Mutating a minibinder against a Lysobacter Hpt domain protein

The target is an Hpt domain protein from Lysobacter: MTIHFPELAKLLENDQNKLQRVVWEFYRSSIKDLRRLEQAAAANEWQSVQRLAQRIQIGCLQLGEHDAANAAAGLAHSSAEFFADAYRQSLPQIVQTLDRAEEFVARGIAERNLPPDSAGVDITRH

The starting minibinder is: MKIKDLIKLSEEEISKLSESEQAAVRFIQQSYENGLDPAFYVQVKRLVFDDDPEPPDKEDIEEEFQ

The predicted pose of the binder on its target:
């Protein structure tokens, strides 16, 4: 038996529908924060980069995704001089968690026959 | 109970809740303290305390803090 996001699932009493809803909101929020983090870095707004990385970190912790949380913490401590290297090193773990969230939500939609309101979201584009 | 009330709960008050509710309150308090998107933790509140699976809209979110 495969249990996705076990810490969060326990909080939601193993209700897979509730779990899917929370994981979807995590995904939407984290994609938005990651995009904003990239924009802030391009604009040399390093306090914003740090704040957004901390938001991603806490979201990952709330999902029980500790490897991604640690990667996001690394970004939160980066500076202008080291951001490109820190981002390259940290992004794979964050993306891996986002891919798991996307796959979990997509599978849940197929099983629940949910409306495809997320059909306009292009989450595979990189 | 609304988010504005849940973020103020003491440890003693939290201890009186069910195990699932305690975890949800701690989730919400931590999320609020760290400035996460309210849609994220308002969804958890609605799922745990209101048994409402619908995503909150902007008005629903605003009501949680009034």
């Amino acid at each position: 038996m495969t249990i996705h996001f076990p810490e969060l699932a326990k909080l939601l009493e193993n209700d897979q529908n509730k779990l899917q809803r929370v994981v979807w909101e995590f995904y939407r929020s984290s994609i938005k924060d990651l995009r904003r983090l990239e924009q802030a870095a391009a604009a040399n707004e390093w306090q914003s980069v740090q704040r957004l990385a901390q938001r991603i970190q806490i979201g990952c912790l709330q999902l029980g995704e500790h490897d991604a949380a640690n990667a996001a913490a690394g970004l939160a401590h980066s500076s202008a001089e080291f951001f490109a290297d820190a981002y390259r090193q940290s992004l794979p773990q964050i993306v891996q968690t986002l891919d798991r969230a996307e796959e979990f939500v997509a599978r849940g939609i197929a099983e629940r026959n949910l409306p495809p309101d997320s059909a306009g979201v292009d989450i595979t584009r990189h | 109970m609304k988010i504005k009330d849940l973020i103020k709960l003491s440890e003693e008050e939290i201890s009186k809740l069910s195990e699932s509710e305690q975890a949800a309150v701690r989730f919400i308090q931590q999320s609020y303290e760290n400035g996460l998107d309210p849609a994220f933790y308002v969804q958890v509140k609605r799922l745990v305390f209101d048994d409402d699976p619908e995503p909150p809209d902007k008005e629903d979110i605003e009501e949680e803090f009034q």

Every structure and binding outcome here comes from computation, and nothing has been measured.

Mutant 1. S20F, in the binder's third helix, ranks worse than the starting design. A small polar side chain becomes a large aromatic one, but neither version settles reliably on the target, so there are no contacts to explain the drop.

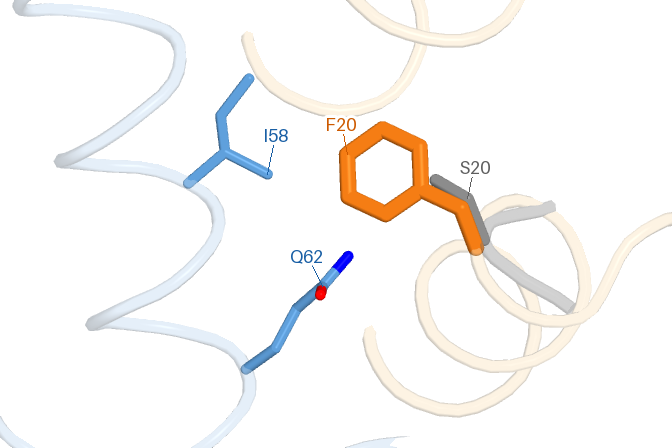
S20F near target I58 and Q62, with the old binder laid onto the new pose; in the close-ups, the old side chain is gray, the new one orange and target residues blue. Only one of the repeated predictions is pictured each time, with dashes for its possible hydrogen bonds; the description keeps to bonds found in a majority of the models.

Mutant 2. With V48R in the fourth helix, predicted binding is weaker. A long, positive arginine replaces a compact hydrophobic valine. The binder's placement stays uncertain, leaving the cause open.

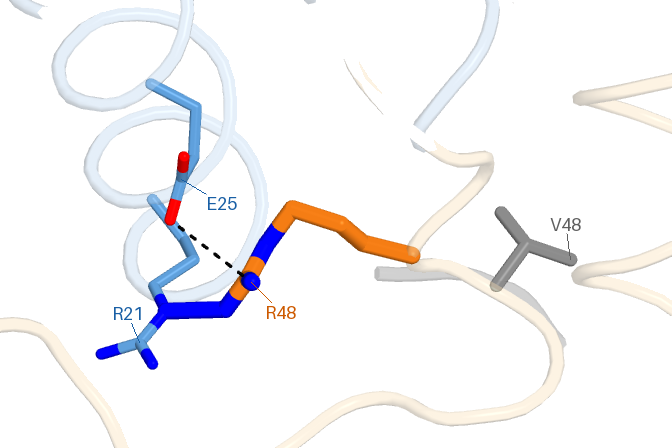
V48R near target R21 and E25, with the old binder laid onto the new pose.

Mutant 3. P53L, in the loop after the fourth helix, scores about level with the start. The leucine lies against target K18, and its backbone hydrogen-bonds to target R21, but these contacts bring no overall gain. The starting design remains the current lead.

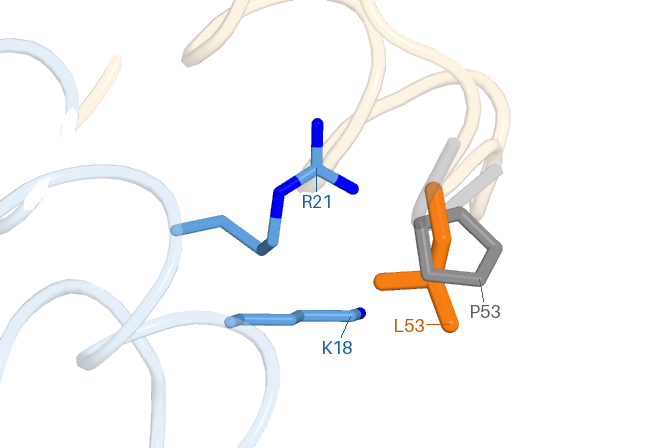
P53L with target K18 and R21.

Mutant 4. E19N removes a negative charge from the third helix, and computed binding hardly moves. There is no dependable binding geometry with either residue, so this says little about the position.

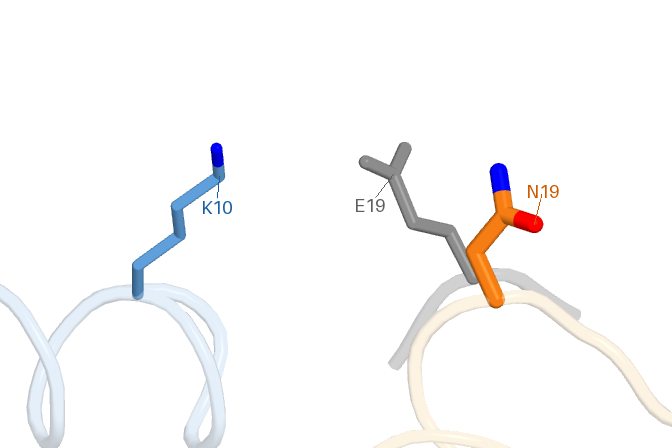
E19N with target K10.

Mutant 5. F27T, also in the third helix, scores below the start. Trading an aromatic ring for threonine gives up hydrophobic surface, though with both complexes poorly defined, the loss cannot be tied to any contact.

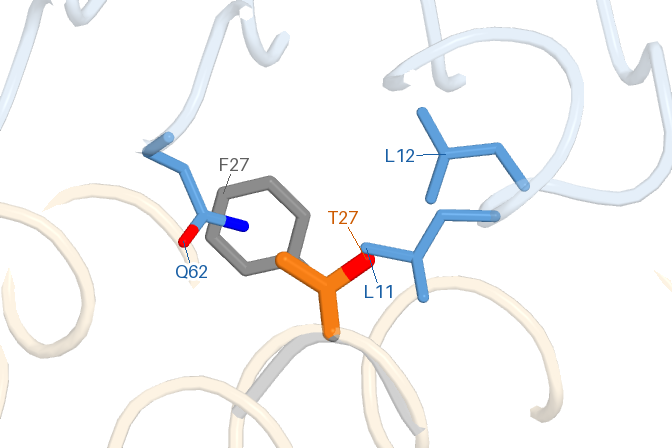
F27T near target L11, L12 and Q62, with the old binder laid onto the new pose.

Mutant 6. F40Y, in the fourth helix, makes predicted binding far stronger. The binder now has a defined position, with Y40 resting against target E25 and F26 and hydrogen-bonding to target Q62. Tyrosine keeps the ring and adds only a hydroxyl, so the likely explanation is that this group anchors the ring to a polar partner. This becomes the current lead.

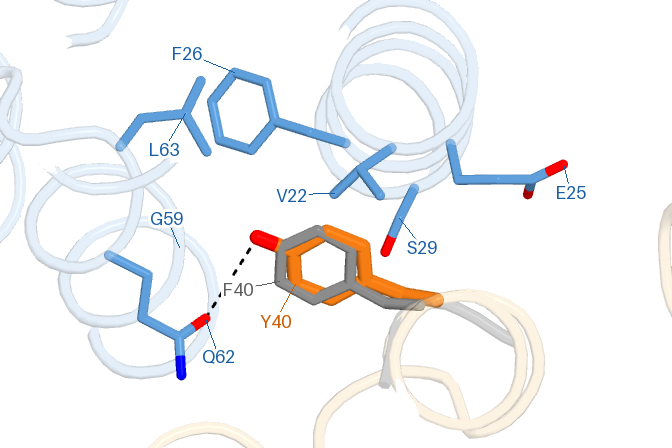
F40Y with target V22, E25, F26, S29, G59, Q62 and L63.

Mutant 7. V44D, a turn further along that helix, sends computed binding sharply down. The binder's valine sits against target V22, and with aspartate the complex loses its defined arrangement. A charged group is probably costly to bury against this hydrophobic spot.

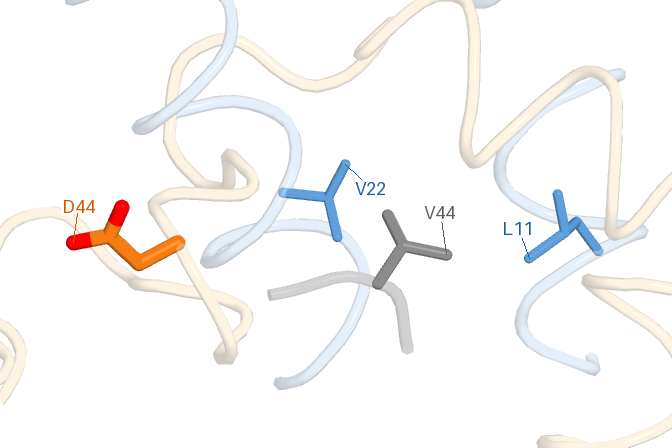
V44D near target L11 and V22, with the mutant laid onto the earlier design's pose.

Mutant 8. Q43M, also in the fourth helix, ranks better than the current lead. The glutamine only grazes target R21, V22 and E25, whereas methionine makes fuller contact with E25. A flexible nonpolar side chain may suit the carbon stems of the target's charged residues better than an amide does. The mutation joins F40Y in the current lead.

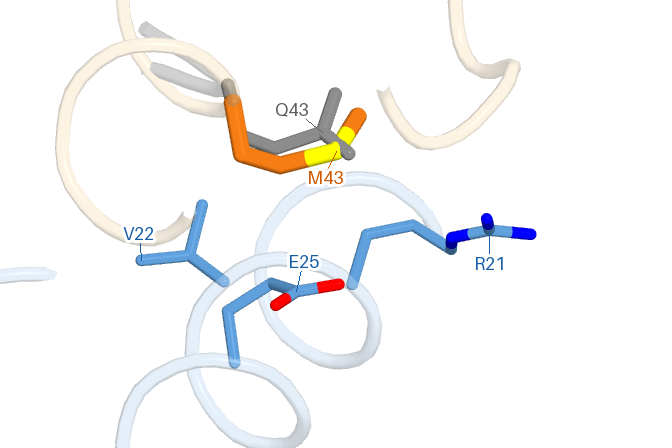
Q43M with target R21, V22 and E25.

Mutant 9. M43Q together with D51N, in the loop after the fourth helix, gives much lower predicted affinity. The restored glutamine leans on target R21 in place of methionine's contact with E25. Binder D51 forms a salt bridge with target K18, which neutral asparagine only brushes. Undoing the previous gain presumably costs something, and the size of the drop suggests the salt bridge matters too.

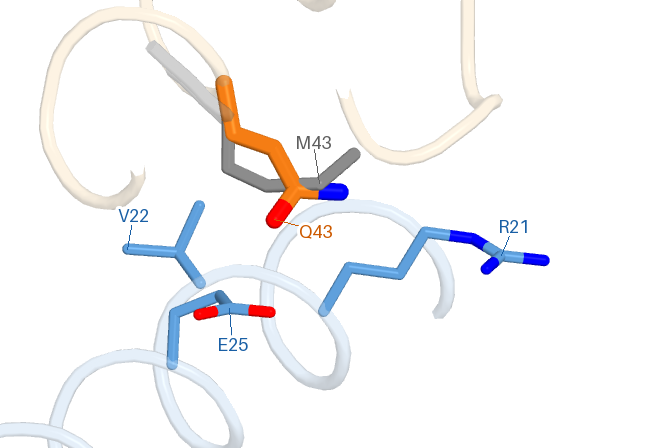
M43Q with target R21, V22 and E25.

Mutant 10. E54R reverses a charge in the same loop and leaves predicted binding essentially unchanged. The glutamate only skims target R21, and the arginine finds no consistent partner. The position seems peripheral, and E54 stays.

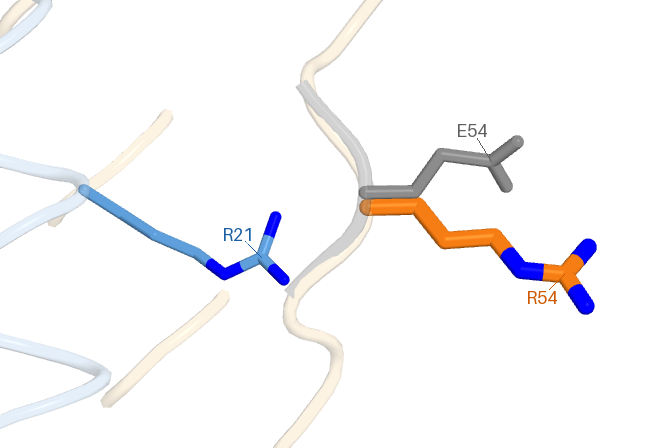
E54R with target R21.

Mutant 11. Combining S20E and Q30Y, both in the third helix, scores far below the current lead. Binder S20 hydrogen-bonds to the backbone of target L11 and contacts E13, while binder Q30 lies along target I58 and hydrogen-bonds to Q62. The mutant cannot be placed reliably. Glutamate might repel E13, and tyrosine might be too bulky for glutamine's spot, but the two effects cannot be separated.

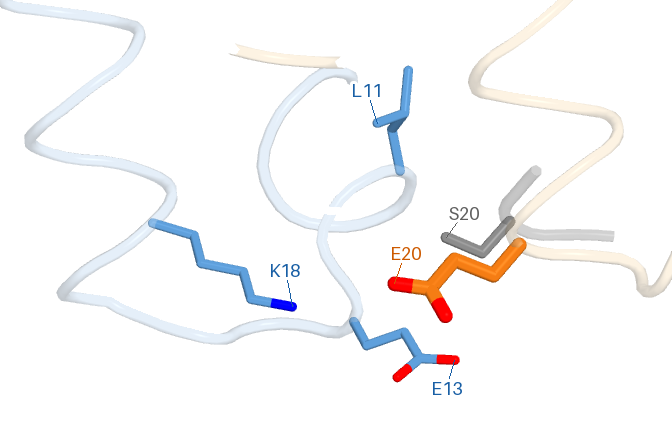
S20E with target L11, E13 and K18.

Mutant 12. For D37K and P53E, in the loops on either side of the fourth helix, computed binding goes down. Binder D37 has a salt bridge with target K32, and lysine instead puts a positive charge near K32 and R36. E53 keeps proline's backbone hydrogen bond to target R21 but brings a negative charge close to target D15. Repulsion at either site could account for the result.

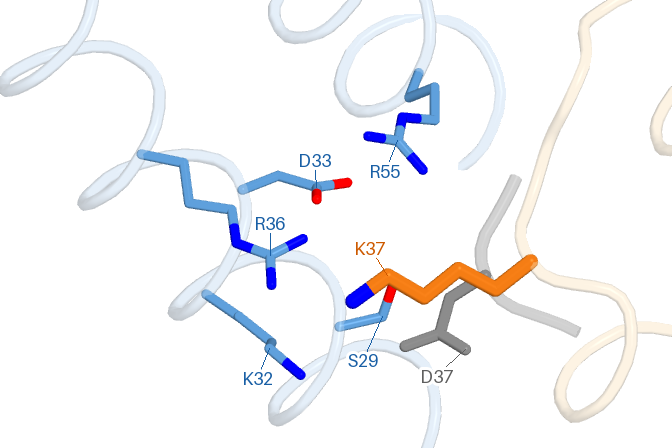
D37K with target S29, K32, D33, R36 and R55.

Mutant 13. Q30V in the third helix, paired with P55D in the loop after the fourth, ranks far worse. The shorter valine hardly reaches target I58 and Q62 and cannot make glutamine's hydrogen bond. Binder P55 rests on target R21, while aspartate holds no stable contact despite its complementary charge. Binder Y40 also loses its hydrogen bond to Q62, so the damage appears to spread beyond the mutated sites.

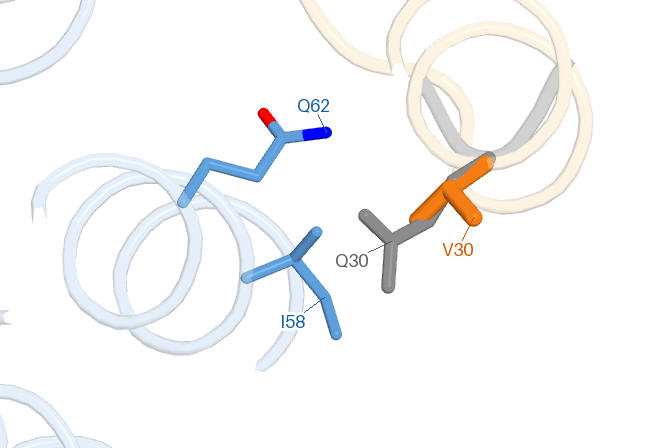
Q30V with target I58 and Q62.

Mutant 14. With F27Y in the third helix and E54I in the loop after the fourth, predicted affinity is much lower. Binder F27 nestles against target L8, L11 and Q62, with a backbone hydrogen bond to Q62, while E54 is marginal. The mutant has no well-defined complex. A hydroxyl pushed among leucines is a plausible culprit, especially since position 54 tolerates arginine, but isoleucine could contribute too.

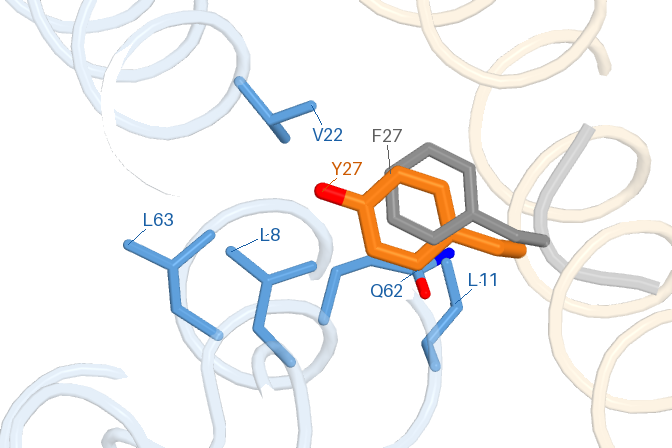
F27Y with target L8, L11, V22, Q62 and L63.

Mutant 15. Y40T, in the fourth helix, scores below the current lead. Threonine contacts target F26 and hydrogen-bonds to its backbone, but gives up tyrosine's contacts with V22 and E25 and its bond to Q62. The surrounding interface shifts. Binder Q30 loses target I58 and Q62, and binder N34 loses its bond to Q54, while binder L36 gains G59 and binder D37 pairs with R55 but nears D33. A hydroxyl alone seems insufficient without the ring's reach and surface.

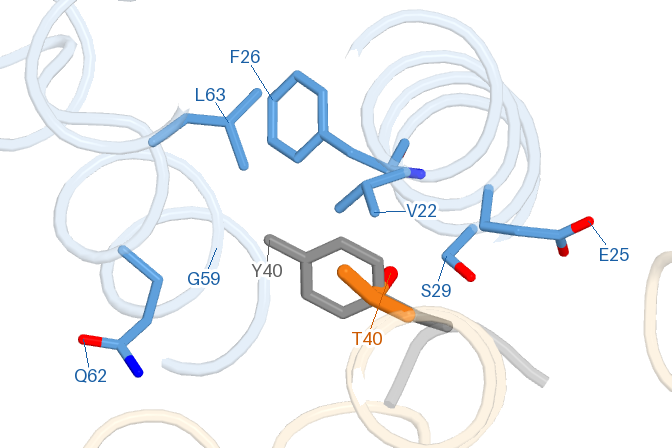
Y40T with target V22, E25, F26, S29, G59, Q62 and L63.

Mutant 16. S20K in the third helix and L36F in the loop that follows make predicted binding stronger. Lysine trades serine's bond to the target L11 backbone for a salt bridge with E13, in a target loop, although it also approaches the positive K18. Phenylalanine keeps leucine's contacts with target R55 and I58 and extends to G59, where the lack of a side chain may leave room for a ring. Binder N34 exchanges target Q54 and I58 for a backbone hydrogen bond to R55, and binder A23 eases away from L11. Either mutation could be responsible, and both enter the current lead.

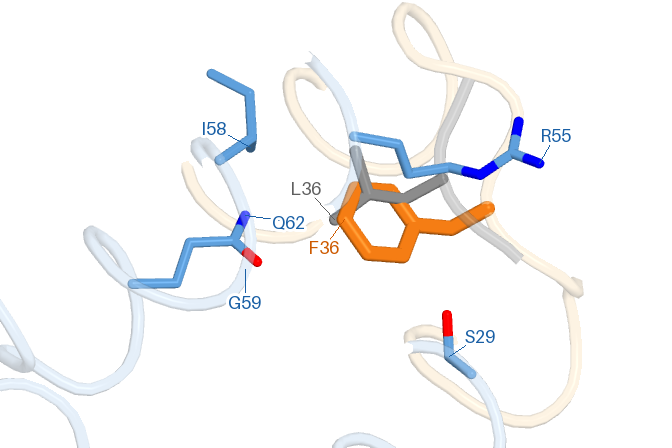
L36F with target S29, R55, I58, G59 and Q62.

Mutant 17. L47W, in the fourth helix, brings computed binding down steeply. Leucine fits against target L12 and K18, with a backbone hydrogen bond to K18. Tryptophan keeps both neighbors and adds R21 and V22, but that bond disappears, as do the binder's V44 contact with V22 and D37 salt bridge with K32. New contacts from binder N34 and Y40 do not compensate. The large ring probably shifts the helix out of its best fit.

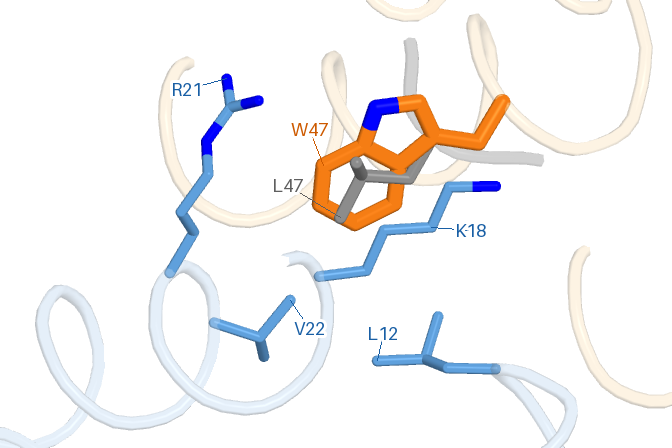
L47W with target L12, K18, R21 and V22.

Mutant 18. The pair F36M and Y40F, in the loop and the fourth helix just beyond it, ranks far worse. Methionine retains target R55 and I58 but loses G59, and binder N34 swaps its backbone bond to R55 for contact with I58. F40 lies against target V22, E25 and F26 but has no hydroxyl for Q62. This fits the large effect of F40Y in mutant 6, though F36M may share the cost.

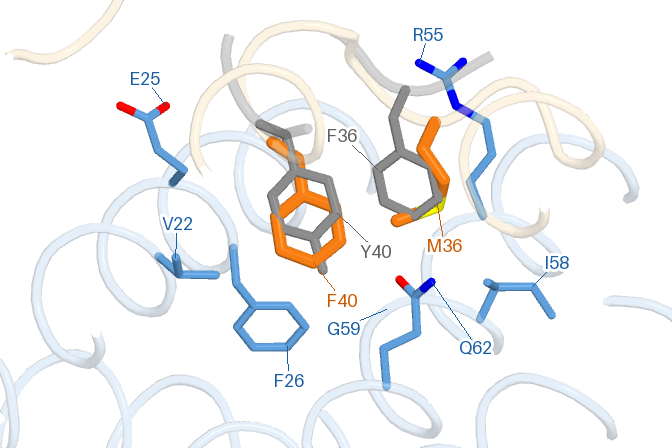
Y40F and F36M with target V22, E25, F26, R55, I58, G59 and Q62.

Mutant 19. A23L in the third helix plus L47Y in the fourth gives weaker predicted binding. Leucine contacts target K10 and L11, where alanine only grazes L11. Tyrosine keeps target L12 and K18 and reaches V22, as binder M43 now does too. As with tryptophan, however, the backbone bond to K18 and the binder's D37 salt bridge to K32 are lost. That repetition points to excess bulk at position 47, although A23L is not tested alone.

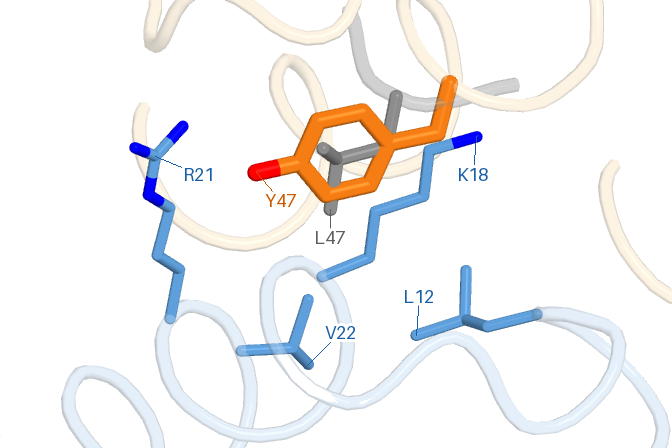
L47Y with target L12, K18, R21 and V22.

The best design overall is mutant 16, which carries S20K, L36F, F40Y and Q43M. It ranks far better than the start and has a confidently predicted interface.

Its sequence is: MKIKDLIKLSEEEISKLSEKEQAAVRFIQQSYENGFDPAYYVMVKRLVFDDDPEPPDKEDIEEEFQ

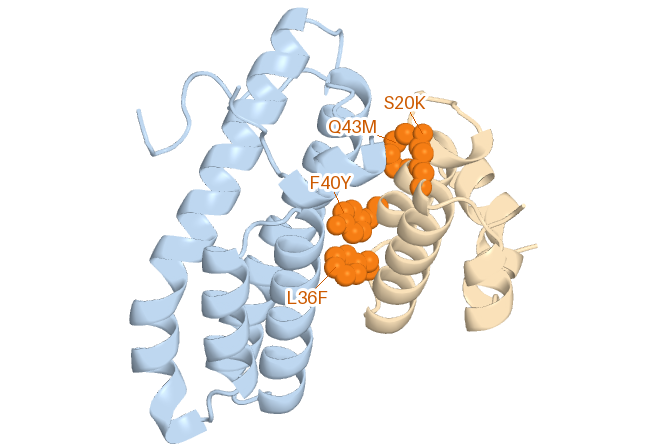
The whole final complex, with the target pale blue, the binder pale orange and the side chains that differ from the start shown as orange spheres.

Against this target, the predictions favor a binder that surrounds target Q62 with hydrogen bonds, from Y40, Q30, S31 and the backbone of F27. The clearest preference is for tyrosine at binder position 40, which supplies both a ring for target E25 and F26 and a hydroxyl for Q62. Around it, the favored side chains are nonpolar and well fitted: F27 against target L11, V44 against V22, L47 against L12 and K18, and M43 beside R21 in the final model. Binder F36 covers target R55, I58 and G59, while the backbones of binder N34 and G35 bond to R55. Binder P53 and P55 meet target R21.

Around the edges, the models favor complementary charges, with binder D37 facing target K32, D51 facing K18 and K20 facing E13. Support for these charges, and for F27, Q30 and F36, comes largely from double mutants and is less certain. The predictions argue against an acidic residue at position 44, large aromatics at 47, like charges across the interface, and extra contact gained at the expense of existing hydrogen bonds and salt bridges.